How does a helical minibinder grip an oily surface bordered by charges? That is the problem posed by this site on the ubiquinol-cytochrome C chaperone from Hyphomicrobiales, whose helices display aromatic and aliphatic side chains beside lysines and aspartates. Burying hydrocarbon pays only if the shapes match, and taking water from a charge is costly unless a partner replaces it.

Target sequence: MIMSLFRPKKQNPNKKIVSKLYAQIIEAGRQPVLYAEWGVPDTPIGRYEAIGLHMILFLFRTRSAKPALEELSQDVLDEFFLELDHSVRELGVGDAGVPKRMKKLGKMFYGRMGPYWKALDDNDLAALKEALARNILPDENEQLATEPLAQYMIDSAARLAKIDDDKLLRGEIDFPEPQGIAVYE

Starting binder, 91 residues: GKEEIRKELEEAKEKFEELREMLDEIANNPGLSPEAKEKLEKEHDKRKEELKKEMDELEEKLKELGEKDGGLEVQIMKQFLAILKRFLKYM

Computed backbone of the complex, before any changes:
Amino acid sequence: MIMSLFRPKKQNPNKKIVSKLYAQIIEAGRQPVLYAEWGVPDTPIGRYEAIGLHMILFLFRTRSAKPALEELSQDVLDEFFLELDHSVRELGVGDAGVPKRMKKLGKMFYGRMGPYWKALDDNDLAALKEALARNILPDENEQLATEPLAQYMIDSAARLAKIDDDKLLRGEIDFPEPQGIAVYE
Amino acid sequence: GKEEIRKELEEAKEKFEELREMLDEIANNPGLSPEAKEKLEKEHDKRKEELKKEMDELEEKLKELGEKDGGLEVQIMKQFLAILKRFLKYM
Repeated sequence: MIMSLFRPKKQNPNKKIVSKLYAQIIEAGRQPVLYAEWGVPDTPIGRYEAIGLHMILFLFRTRSAKPALEELSQDVLDEFFLELDHSVRELGVGDAGVPKRMKKLGKMFYGRMGPYWKALDDNDLAALKEALARNILPDENEQLATEPLAQYMIDSAARLAKIDDDKLLRGEIDFPEPQGIAVYE
Repeated sequence: GKEEIRKELEEAKEKFEELREMLDEIANNPGLSPEAKEKLEKEHDKRKEELKKEMDELEEKLKELGEKDGGLEVQIMKQFLAILKRFLKYM
């Protein structure tokens, strides 16, 4: 690998755009209704689930995109895993424990993607509710509001589908706001 | 075709899980001598490189299949393999 040692590192001109996209995915996963009204537990795992489902929605939108957008989406996924590694370390997991924790979290992520994508592609609310109920476990004596959450995911997929590729390439996502029951007065 | 690629993807997943189990053994088995640990680390590195090559080849097969069959299952397999390759880097 002598040649690689003497080459300058390739700059990623999209780094600002990747950070901007990822920040919006994080913001969407932090929306209070998910936790306060829909029963996603406000724990590290519950927050991971909420952010992860927004990553899965973003990847669903970009799954058949032009090469430039597909590459960008993979850079955003890399940012997600980098930040996951940082989060595990900030919780006090030593270097020896990080691979095990990352293994568990990664397995959770890719094990969810297939069922969510299939339900979204089929526009199958019932299948999506069942997948969410299996994947997101509420706190003791609480229930996950699977129907509002599943409908939110379907609405998100529909909204993301309307965003032009060029807007995404400029770092612009527009996830919908989840609507709480009190909003309908 | 598609069935053969599906089988190859499942085999890659199994080999990935075996590599993760090897890392757990190296990290968590106090009965390993330093020599045994070094042997396992070398075997792990070898298998990791072999799996990476197999995943690269499978990725090309999936790309070719995707040009003929743009269905959801093929897209899921492509993205799943991309994710698996990323986690291989952490080993």

All structures and binding effects here come from calculation, not experiment. Each trial makes one change in the binder and is compared with the best design so far.

## Trial 1: position 87

Q: Which way does F to L at position 87 shift affinity?

A: Sharply upward, by prediction. F87, on the binder's third helix, rests against target F81, M102 and G106; leucine trades M102 for Y110. Binder F16 also gains target K103, while binder L23 and M91 reach target P99, so the smaller side chain may let the binder settle closer. The change is kept.

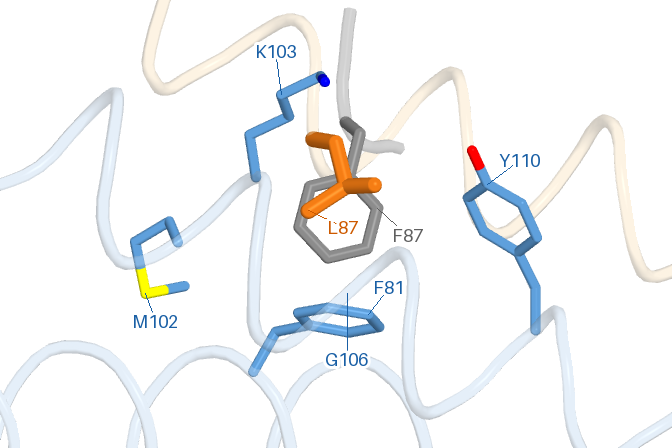
F to L at position 87, with the old side chain gray, the new one orange, and target F81, M102, K103, G106 and Y110 blue. In every panel, a dashed line is a polar contact in that particular model; the text counts only contacts that most of the models share.

## Trial 2: position 83

Q: Weaker or stronger: the binder with I to F at position 83?

A: Much weaker, as modelled. Isoleucine nestles among target F81, F109, Y110 and M113, whereas phenylalanine meets only G106 and Y110. Binder L23 and L87 lose contacts too, suggesting that the ring props the surfaces apart. Isoleucine stays.

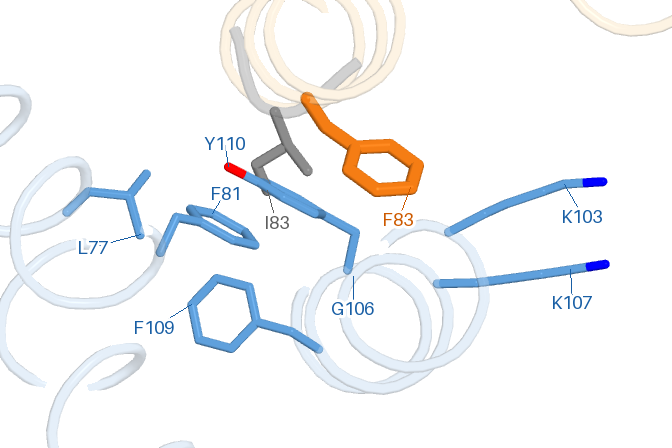
I to F at position 83, with target F81, G106, F109 and Y110.

## Trial 3: position 83

Q: Would you expect I to T at position 83 to destabilise the complex?

A: Yes, the predicted loss is large. No reliable binding arrangement emerges. Threonine is branched like isoleucine, but probably too short and polar for this hydrophobic patch. The change is dropped.

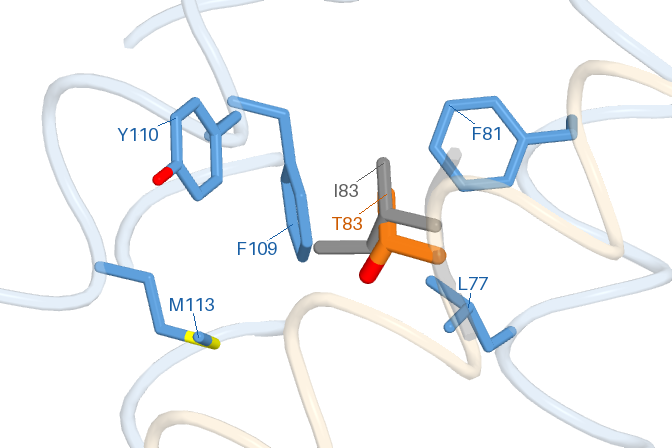
I to T at position 83, with target F81, F109, Y110 and M113.

## Trial 4: position 87

Q: Is binding enhanced by L to N at position 87?

A: No, computed binding is greatly diminished. The binder cannot be placed with confidence. Asparagine is roughly leucine's size, but its amide would presumably lack hydrogen-bond partners against the rings of target F81 and Y110. Leucine stays.

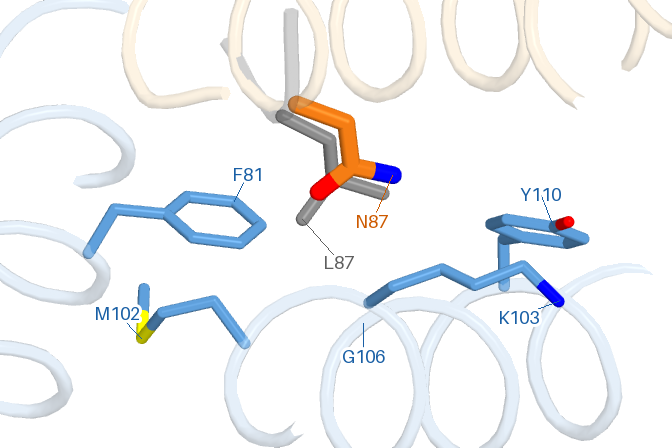
L to N at position 87, overlaid on the earlier design's pose, with target F81, G106 and Y110.

## Trial 5: position 80

Q: Does F to T at position 80 sacrifice binding strength?

A: No, predicted strength improves. Both side chains touch target Y110, which now meets binder L84 in place of L87. A smaller neighbour may let that tyrosine lie more comfortably along the third helix. Threonine is carried forward.

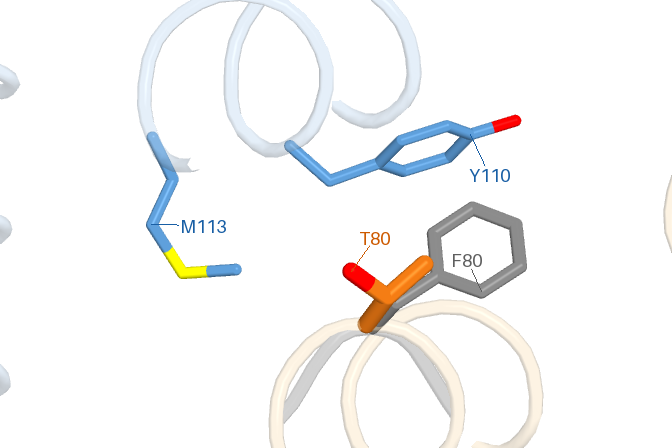
F to T at position 80, with target Y110 and M113.

## Trial 6: position 16

Q: What consequence does F to E at position 16 have for binding?

A: Modelled binding becomes far weaker. F16, on the binder's first helix, lies against target K103. Glutamate might seem a natural partner for lysine, yet it forms no lasting target contact. The ring probably serves to cover the lysine's hydrocarbon stem, and it stays.

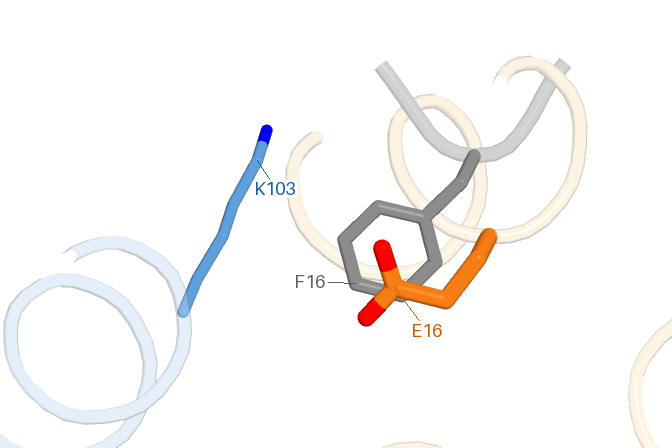
F to E at position 16, with target K103.

## Trial 7: position 76

Q: In which direction does I to W at position 76 move affinity?

A: Steeply downward, in the calculation. Isoleucine fits against target G114, W117 and K118; tryptophan holds none of them. Binder L72 also loses target K118, and binder I83 loses target M113. The indole seems too bulky for the space over the glycine, and is rejected.

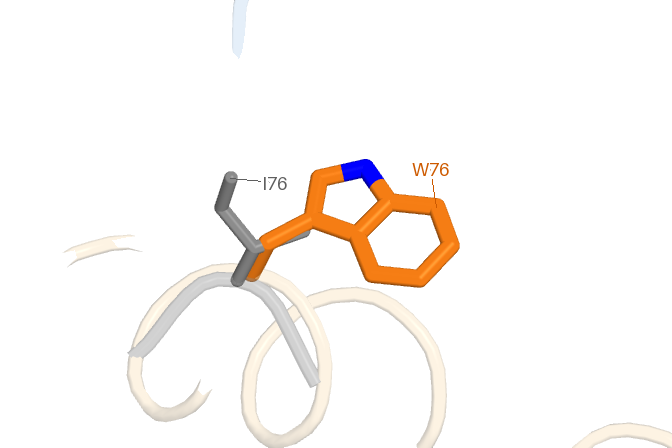
I to W at position 76, with the old binder overlaid on the new pose and no target residue near enough to draw.

## Trial 8: position 17

Q: Weaker or stronger: the binder with E to W at position 17?

A: Neither, by prediction. In the best design so far, E17 has no steady partner. Tryptophan leans on target K107, and binder Q75 gains target R63, but these peripheral contacts apparently add little. Glutamate stays.

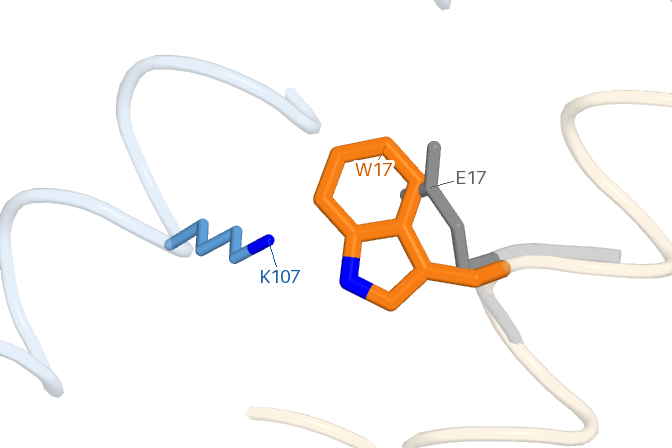
E to W at position 17, with target K107.

## Trial 9: position 84

Q: Would you expect L to T at position 84 to destabilise the complex?

A: No, computed stability stays about the same. Leucine presses on target Y110, while threonine only grazes it. Other binder residues around that tyrosine may make the contact dispensable. Leucine is retained.

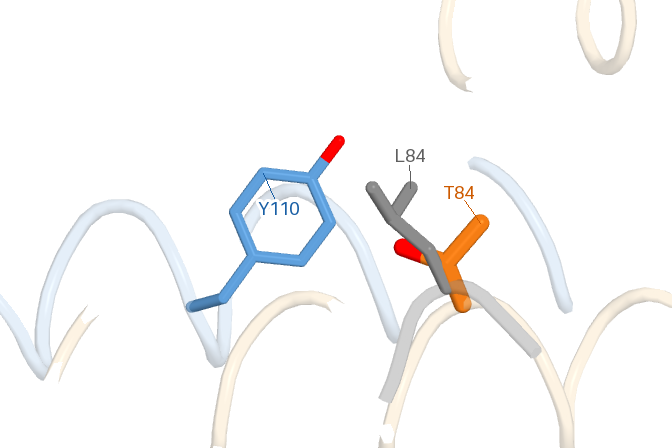
L to T at position 84, with target Y110.

## Trial 10: position 20

Q: Is binding enhanced by R to V at position 20?

A: Yes, predicted binding is enhanced. This first-helix arginine touches target K103 but brings its positive charge near target K100. Valine lies against both lysines, plausibly replacing repulsion with nonpolar contact. Binder E17 also gains a salt bridge to target K107, and binder Q75 a hydrogen bond to target R63. Valine is kept.

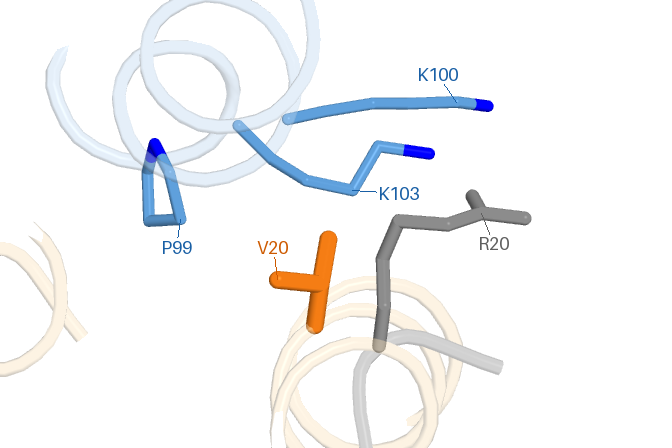
R to V at position 20, with target P99, K100 and K103.

## Trial 11: position 79

Q: Does Q to E at position 79 sacrifice binding strength?

A: No, modelled strength is roughly preserved. Both residues contact target L59, M113 and W117 and hydrogen-bond to target Q74. Their shared shape seems to matter more than charge. Glutamine stays.

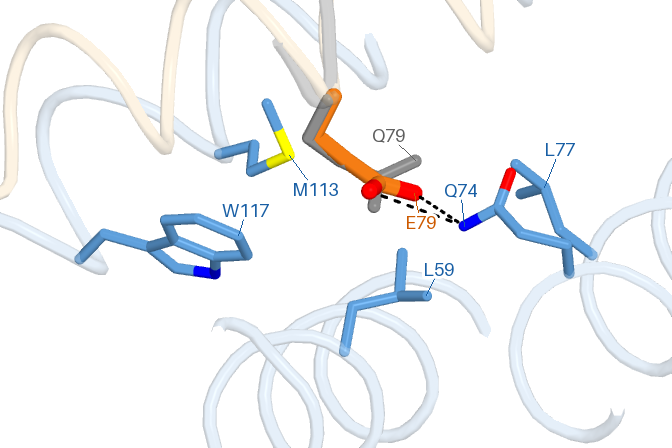
Q to E at position 79, with target L59, Q74, M113 and W117.

## Trial 12: position 83

Q: What does I to E at position 83 do to binding?

A: Binding is expected to become much weaker. Glutamate still reaches target L77, F81, F109 and Y110, though it loses M113. Burying a carboxylate there with no countercharge is the likely cost. Isoleucine remains.

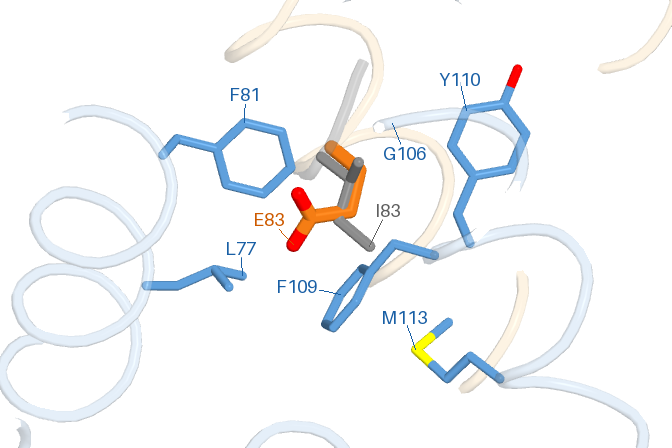
I to E at position 83, with target L77, F81, F109, Y110 and M113.

## Trial 13: position 82

Q: Which way does A to S at position 82 shift affinity?

A: Neither way; predicted affinity is about unchanged. Alanine just brushes target Q74, whereas serine hydrogen-bonds to it. That bond may merely replace one with water, and binder I83 meanwhile loses target L77. Alanine stays.

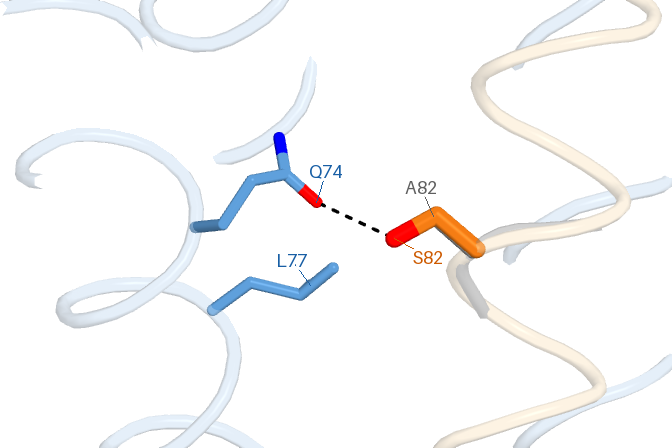
A to S at position 82, with target Q74 and L77.

## Trial 14: position 13

Q: Weaker or stronger: the binder with K to L at position 13?

A: Neither, as computed. Both side chains reach target Y110 from the first helix, although binder L84 loses that contact in the variant. Lysine's stem may already supply enough hydrocarbon, and lysine stays.

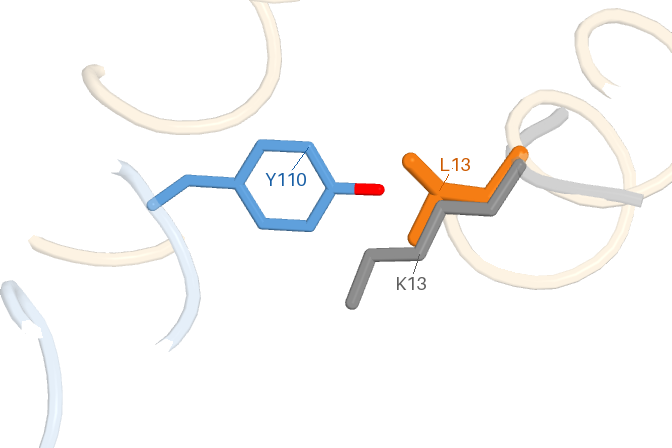
K to L at position 13, with target Y110.

## Trial 15: position 80

Q: Would you expect T to V at position 80 to destabilise the complex?

A: No, modelled stability is much the same. Valine has nearly threonine's shape and likewise touches target Y110. This suggests that threonine's advantage over phenylalanine comes from compactness more than from its hydroxyl. Threonine stays.

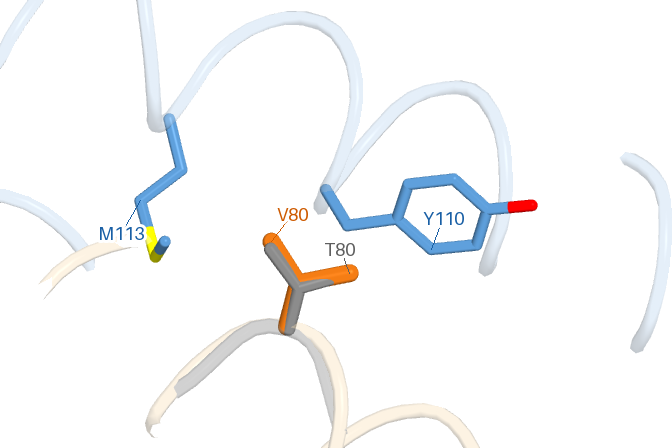
T to V at position 80, with target Y110 and M113.

## Trial 16: position 76

Q: Is binding enhanced by I to N at position 76?

A: No, predicted binding is essentially unaltered. Asparagine keeps target W117 but loses G114, and binder Y90 loses target F81. Given the tryptophan result, this position appears to tolerate polarity better than bulk. Isoleucine stays.

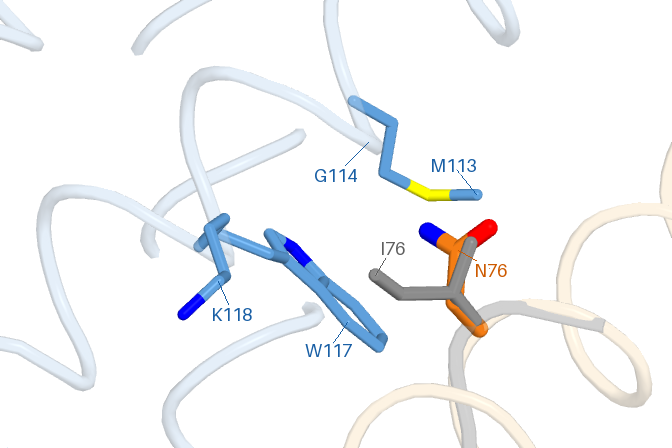
I to N at position 76, with target G114, W117 and K118.

## What this target wants

The best design overall combines F to L at position 87, F to T at position 80 and R to V at position 20. It is predicted to bind far better than the start, through a confidently modelled interface.

Final sequence: GKEEIRKELEEAKEKFEELVEMLDEIANNPGLSPEAKEKLEKEHDKRKEELKKEMDELEEKLKELGEKDGGLEVQIMKQTLAILKRLLKYM

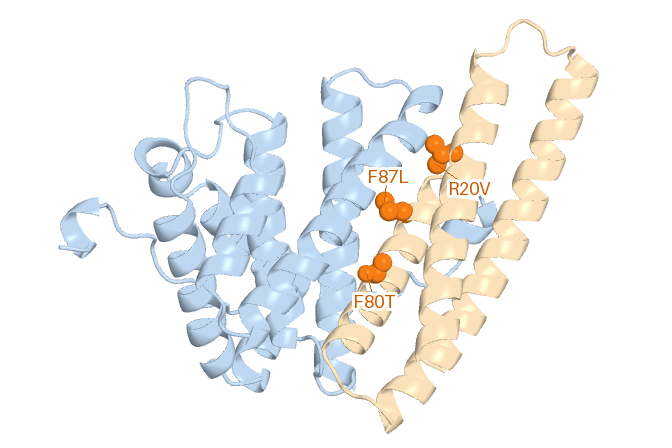
The whole final complex, with the target pale blue, the binder pale orange and side chains that differ from the start as orange spheres.

The predictions favor medium-sized aliphatic side chains at the centre of the binder's third helix: I83 against target L77, F81, F109, Y110 and M113, and L87 against target F81, M102 and G106. Nearby, position 80 suits a compact threonine or valine, position 76 a moderately sized residue, and position 79 a glutamine or glutamate that reaches target Q74. Binder L72, R86 and Y90 extend the interface, with R86 forming a salt bridge to target D78, but no trial tests them.

On the first helix, the predictions favor nonpolar F16 and V20 against the target's lysines, while the alternatives tried at binder positions 13 and 17, like those at 82 and 84, make little difference. They argue against phenylalanine at 80, 83 or 87, tryptophan at 76, polar side chains at 83 or 87, glutamate at 16, and a positive charge at 20 beside target K100.